Researcher: The target is a response regulator receiver protein from Pirellulaceae, possibly just one domain of it, and the binder is a nanobody.

Target sequence: MKSTVLFLSGDLIFASRVRAACESADKTFSLAGRLPEELNEDVGWVIVDLSTRNGVVAELMPTVSRVCPEARVVAYGPHVQVARLKGAREAGVPTVLTRGQFDAGLSSMFAD

Starting nanobody: QVQLVESGGGSVQAGGSLRLSCAASGSTEGLGDYGWFRQAPGKEREGVAALDDEDGLTYYADSVKGRFTVSLDNAKNTVYLQMNSLKPEDTALYYCAAAQDDGSTKDGDIAKVYWGQGTQVTVSA

Computed backbone of the complex, before any changes:
Amino acid sequence: MKSTVLFLSGDLIFASRVRAACESADKTFSLAGRLPEELNEDVGWVIVDLSTRNGVVAELMPTVSRVCPEARVVAYGPHVQVARLKGAREAGVPTVLTRGQFDAGLSSMFAD
Amino acid sequence: QVQLVESGGGSVQAGGSLRLSCAASGSTEGLGDYGWFRQAPGKEREGVAALDDEDGLTYYADSVKGRFTVSLDNAKNTVYLQMNSLKPEDTALYYCAAAQDDGSTKDGDIAKVYWGQGTQVTVSA
Repeated sequence: MKSTVLFLSGDLIFASRVRAACESADKTFSLAGRLPEELNEDVGWVIVDLSTRNGVVAELMPTVSRVCPEARVVAYGPHVQVARLKGAREAGVPTVLTRGQFDAGLSSMFAD
Repeated sequence: QVQLVESGGGSVQAGGSLRLSCAASGSTEGLGDYGWFRQAPGKEREGVAALDDEDGLTYYADSVKGRFTVSLDNAKNTVYLQMNSLKPEDTALYYCAAAQDDGSTKDGDIAKVYWGQGTQVTVSA
């Protein structure tokens, strides 16, 4: 059963790059505006684009703990949006990257 | 259902300009994030420009930065791509995409992405 990468972003052109990386790693790609409170699939990653979805950060880790506690959680954003990066770290997101860091690691991110 | 219809394509000489339009119709509540993509003959489809509904932020492929501008008229549910300083390598079929988060299902609503049929842009040397 393929694990799912749940990508929370409004940047549709970057989303197509993330989808390609998921397909290369044999992962299911799902685009969403928020982390759903009920999931019927195996979510292995939750990724948040802080430029377009910073508003989900406050409830992100509590919701992950309820619905997909084994998922790897990554937030990323432009390095100039210091407050958003800091806010994600303070909310307990275990991996917070600049957009450049996320992009540079994308081709190998979803390897088992 | 949402329908996206692109218009404004055509033929133009290098250095020219075109403005593409993408009008959304149907059940458009919750429609908000937009993207322009293109596919040239023999190439993979690539992202060109995106506009985030929440903050109005725009994103561009490196190959078009400074030449293309994406914008949105919310009252008309129409997204535009202004293409200036066109080059022969901009020749492609241009597609509009839009994401809708209706937020209404208890299954944890996955954004629905809609695509237009495309409008041809041809730039001659």

What is the site like?

Modeller: It combines the target's hydrophobic L12 and I13, a strand around L31, and loops carrying D11, R34, E37 and E38, with R19 and R53 in helices. Numbering is sequential along each chain, without an antibody scheme. All structures and outcomes here are computed, so they are plausible but experimentally untested.

Researcher: What does the mutant A98P/A111S, in CDR3, do?

Modeller: The modelled interface deteriorates. Neither it nor the starting nanobody settles reliably on the target, so contacts cannot say which swap matters.

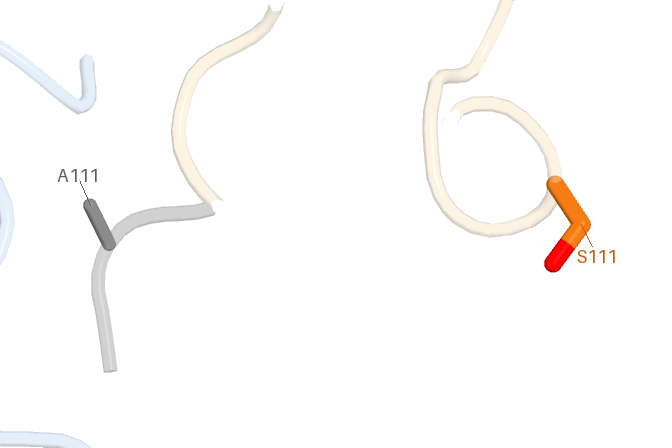
A111S, with the old binder laid onto the new pose and no target residue close enough to draw; close-ups show old side chains gray, new ones orange and target residues blue. In every panel, a dashed line is a polar contact in that particular model; only those that persist from model to model count as bonds in the text.

Researcher: And G108Y, also in CDR3?

Modeller: It deteriorates relative to the start. A large ring replaces a flexible glycine, but the placement stays uncertain and offers no explanation.

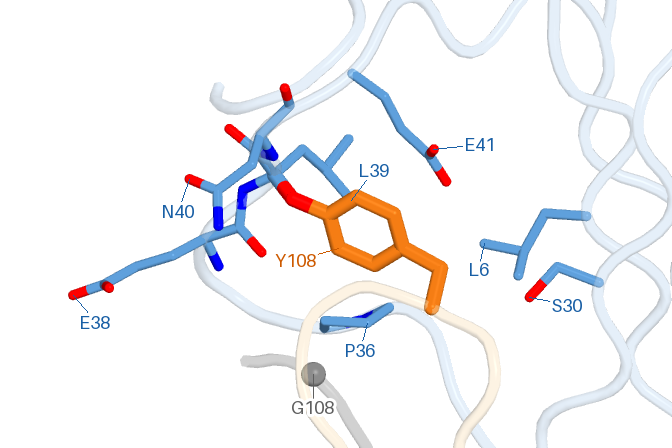
G108Y with the target's P36, E38 and N40, the old binder laid onto the new pose.

Researcher: What about A50V in CDR2?

Modeller: With this bulkier side chain the modelled interface deteriorates. There is no dependable binding position to interpret.

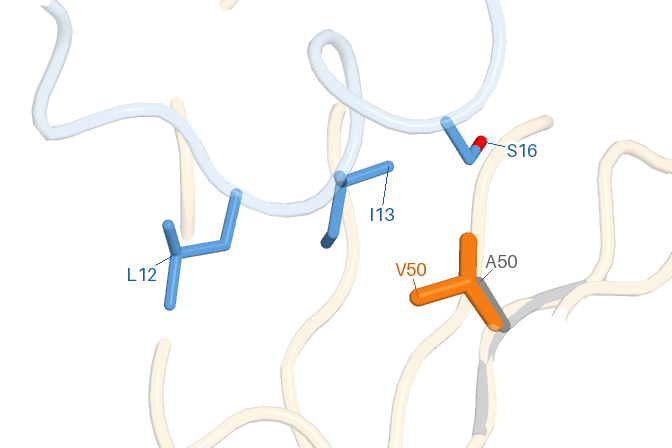
A50V with the target's L12, I13 and S16, the old binder laid onto the new pose.

Researcher: How does Y34M in CDR1 fare?

Modeller: The interface deteriorates in the model. A flexible chain replaces an aromatic ring, and where the nanobody sits remains unresolved.

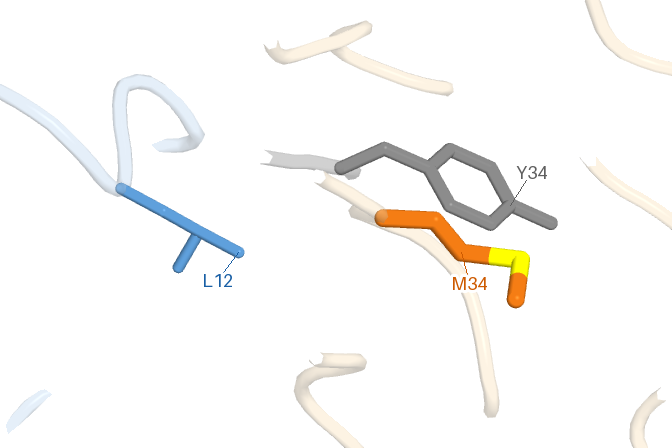
Y34M with the target's L12.

Researcher: And its neighbour, G35F?

Modeller: The modelled interface deteriorates, again without trustworthy contacts. The starting sequence remains the best design so far.

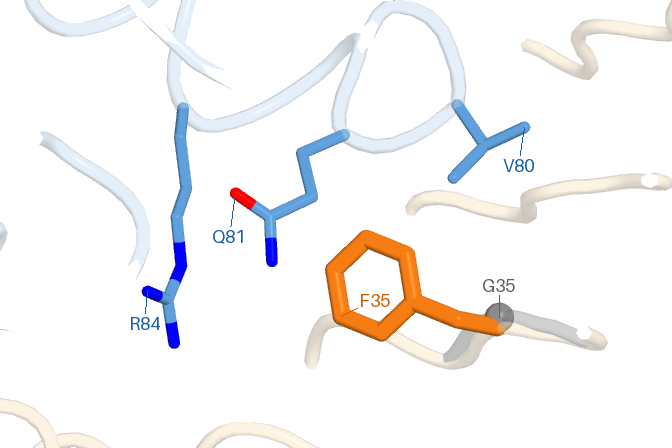
G35F with the target's V80, Q81 and R84, the old binder laid onto the new pose.

Researcher: What happens with Y59F in CDR2?

Modeller: The modelled interface improves greatly, and the swap is carried forward. The nanobody now takes a well-defined position, with F59 against the target's D11 and T52. Only a hydroxyl has gone, which suggests this spot suits a ring without a polar tip, perhaps because burying that group costs it water.

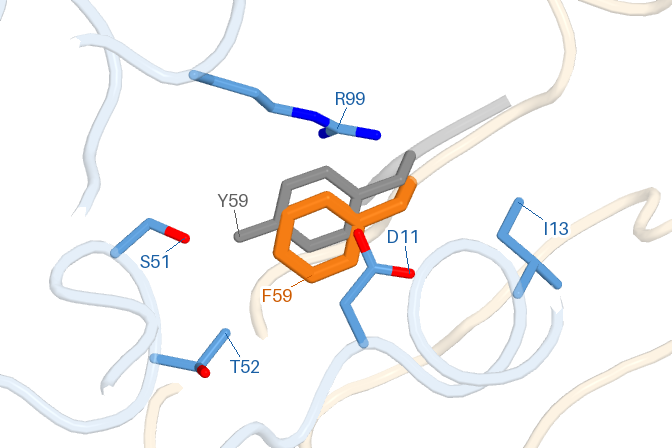
Y59F with the target's D11, I13 and T52.

Researcher: On that background, what about G35L/D101K, in CDR1 and CDR3?

Modeller: It deteriorates sharply, and the predicted placement becomes unreliable. The binder's G35 lies just within reach of the target's L12, while its D101 forms a salt bridge with the target's R34. Leucine could crowd the first spot and lysine could repel the arginine, but the effects cannot be separated.

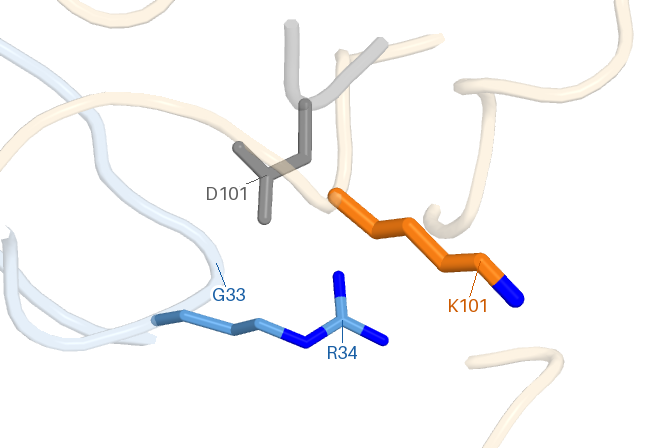
D101K with the target's G33 and R34, the mutant laid onto the earlier design's pose.

Researcher: And D107K/A111S, both in CDR3?

Modeller: This pair improves the modelled interface and joins Y59F in the best design so far. The binder's D107 grazes the target's N40, whereas K107 grazes E38, which the binder's K106 now also contacts. S111 keeps alanine's packing and backbone hydrogen bond with the target's L31, and adds a hydrogen bond to the target's G33 backbone. Both the positive charge near an acidic loop and the new hydroxyl could help, so neither gets sole credit.

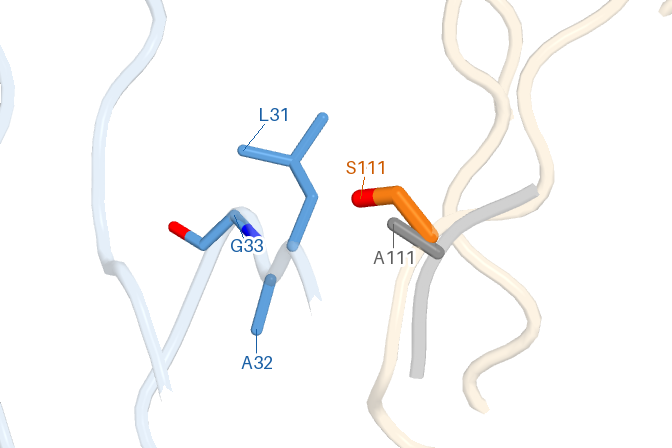
A111S with the target's L31, A32 and G33.

Researcher: What does F59V do?

Modeller: The modelled interface deteriorates. Phenylalanine rests against the target's D11 and T52, while valine keeps D11 but trades T52 for I13. The target's E38 gains a salt bridge with the binder's K107 and loses its contact with K106. Being nonpolar seems insufficient at position 59; the ring's reach probably matters too.

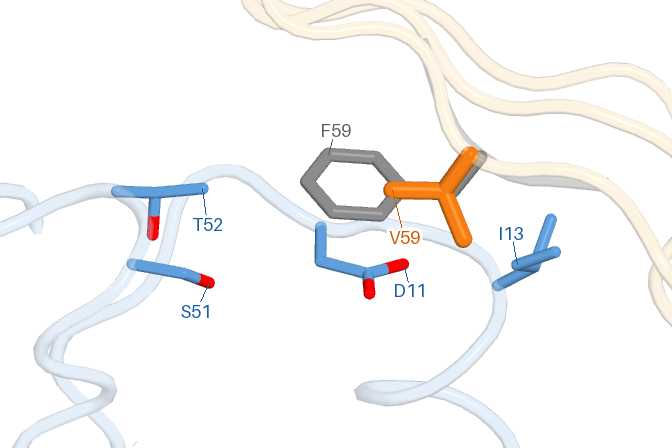
F59V with the target's D11, I13 and T52.

Researcher: How about K107E?

Modeller: Reversing that charge makes the modelled interface deteriorate. Lysine lightly touches the target's E38, but glutamate holds no lasting contact. Repulsion from the acidic loop is a reasonable inference, and it fits the earlier gain when aspartate was replaced here.

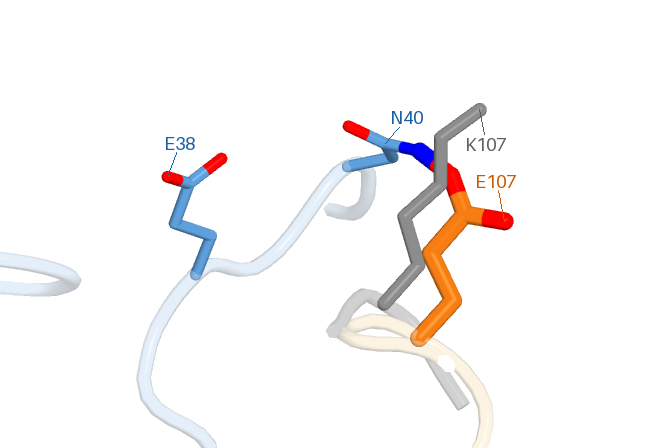
K107E with the target's E38 and N40.

Researcher: And Y34P in CDR1?

Modeller: There is a large deterioration, and the model no longer places the nanobody with confidence. The binder's Y34 only brushes the target's L12, so the lost contact explains little. Proline may distort the backbone or remove support that the ring gives the loop.

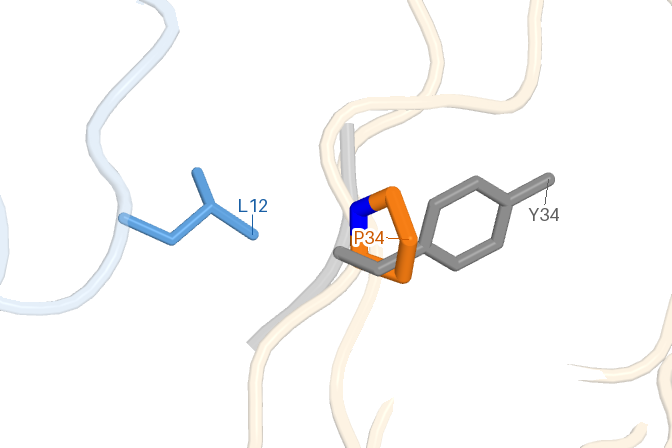
Y34P with the target's L12, the mutant laid onto the earlier design's pose.

Researcher: What about D33G/D52H, across CDR1 and CDR2?

Modeller: The modelled interface deteriorates greatly. Both aspartates form salt bridges with the target's R53, and D33 also lies against its G10 and L12. Glycine retains only a faint touch on L12. Histidine keeps aspartate's contact with the target's T52 and reaches G10, but offers R53 just a hydrogen bond.

Elsewhere, the binder's E54 loses its own bridge to R53, A50 leaves the target's D11 and K106 leaves E38, although framework F37 gains contact with L12. Dismantling the acidic cluster around R53 is a likely cause, though neither swap is isolated.

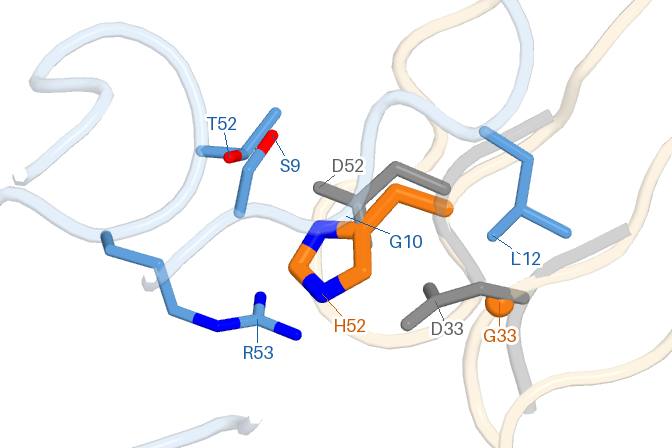
D33G/D52H with the target's G10, L12, T52 and R53.

Researcher: And A50L/D109F, in CDR2 and CDR3?

Modeller: The interface deteriorates severely, leaving no credible predicted placement. The binder's A50 fits against the target's D11 and I13, where leucine may be too large, consistent with the earlier valine result. Phenylalanine also removes the acid with which the binder's D109, beside the target's P36, bridges to R34. Either swap could be responsible.

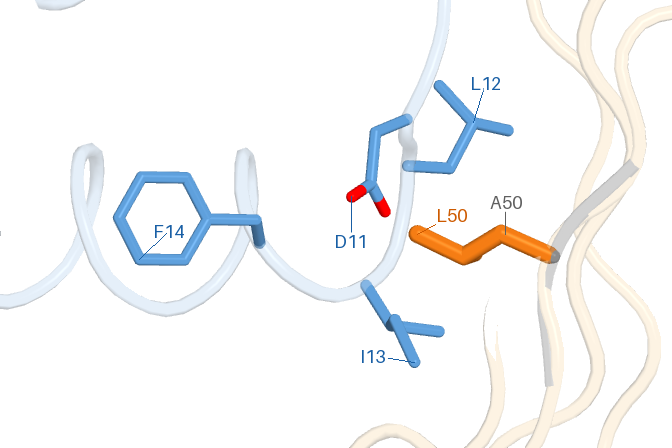
A50L with the target's D11, L12 and I13, the mutant laid onto the earlier design's pose.

Researcher: What does Y34G do?

Modeller: The modelled interface deteriorates. Glycine skims the target's L12 much as tyrosine does, but the binder's D33 loses its packing on L12, and K106 loses the target's E38. Since methionine and proline also do worse, I infer that tyrosine helps hold the binder's loop in shape.

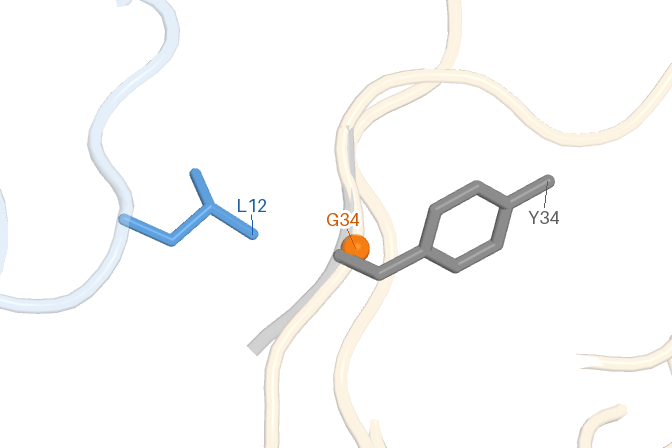
Y34G with the target's L12.

Researcher: How does V113E in CDR3 fare?

Modeller: The modelled interface improves, making this the best design so far. Valine makes only marginal contact with the target's L31. Glutamate packs against it and forms a salt bridge with the target's R19, so its length and charge both appear useful. The binder's K107 also takes over from K106 in packing against the target's E38.

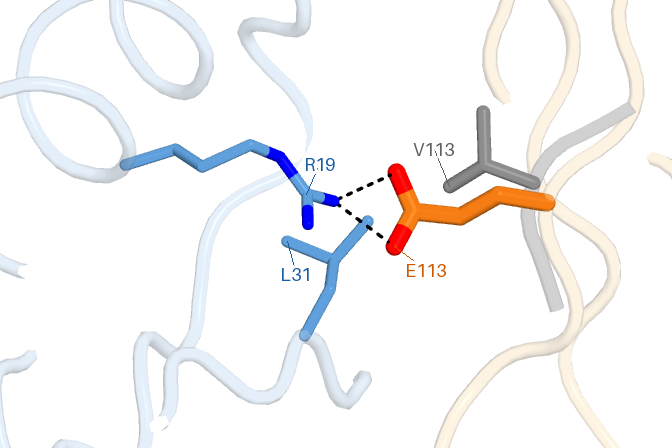
V113E with the target's R19 and L31.

Researcher: With that in place, what about G108S?

Modeller: It makes the modelled interface deteriorate. Glycine sits at the fringe of the target's R34 and P36, and serine maintains no contact. Tyrosine also does worse here, so the loop may need a backbone shape that glycine adopts most easily.

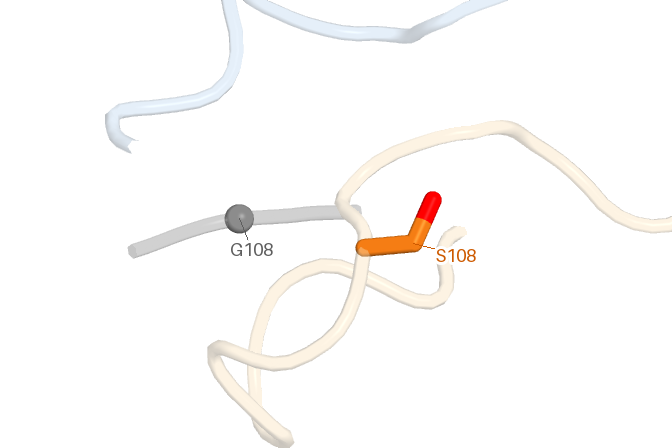
G108S, with the old binder laid onto the new pose and no target residue close enough to draw.

Researcher: And F59Y, restoring the original residue?

Modeller: The modelled interface deteriorates steeply, even with the other retained swaps present. Both rings lie against the target's D11 and T52, so the contacts don't explain the gap. The result does support the inference that the hydroxyl is poorly accommodated.

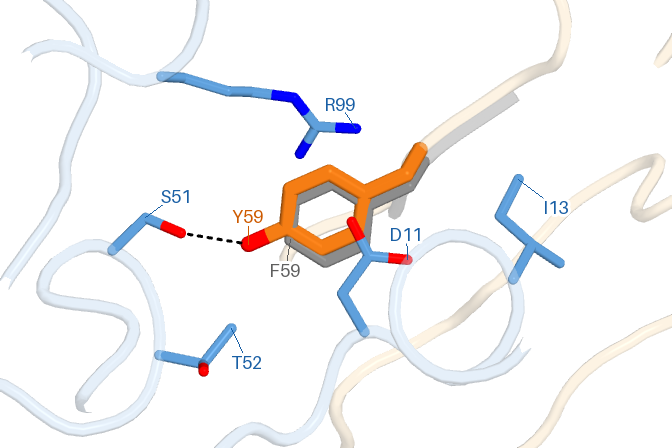
F59Y with the target's D11, I13 and T52.

Researcher: What about D33Y/D109T, in CDR1 and CDR3?

Modeller: The modelled interface is essentially unchanged, and the pair is not carried forward. Tyrosine keeps aspartate's contacts with the target's G10 and L12, and replaces the salt bridge to R53 with packing and a hydrogen bond. At binder position 109, both aspartate and threonine only graze the target's A32 and P36. Neither acid seems indispensable, although opposing effects could cancel.

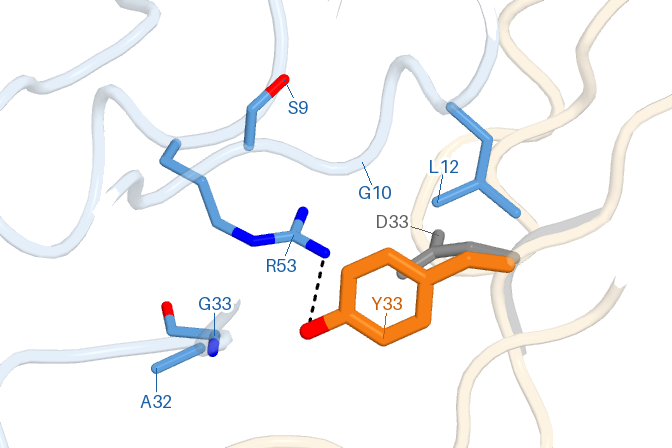
D33Y with the target's G10, L12 and R53.

Researcher: Which design is best overall, and what does this target want?

Modeller: The best is Y59F/D107K/A111S/V113E, whose modelled interface is confidently placed and greatly improved over the start.

Final nanobody: QVQLVESGGGSVQAGGSLRLSCAASGSTEGLGDYGWFRQAPGKEREGVAALDDEDGLTFYADSVKGRFTVSLDNAKNTVYLQMNSLKPEDTALYYCAAAQDDGSTKKGDISKEYWGQGTQVTVSA

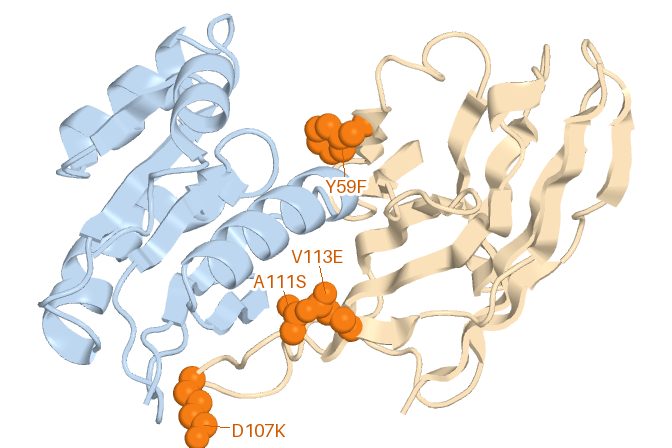
The final complex, with the target pale blue, the binder pale orange and side chains that differ from the start as orange spheres.

Modeller: Most clearly, the predictions favor phenylalanine at binder position 59, against the target's D11 and T52. They also favor matching charges: the binder's D33, D52 and E54 around the target's R53, K107 beside its E38, and E113 reaching its R19. Position 33 may also accept tyrosine.

The binder's F37, A50 and A99 cover the target's L12 and I13 patch, and L57 rests on T52. CDR3 adds backbone hydrogen bonds, from K106 to the target's R34, K107 to E37 and S111 to L31, while I110 packs against S30.

The predictions favor keeping the binder's A50 small, Y34 aromatic, and G35 and G108 as glycine. They argue against tyrosine or valine at 59, an acid at 107, and stripping away the acidic cluster that faces the target's R53.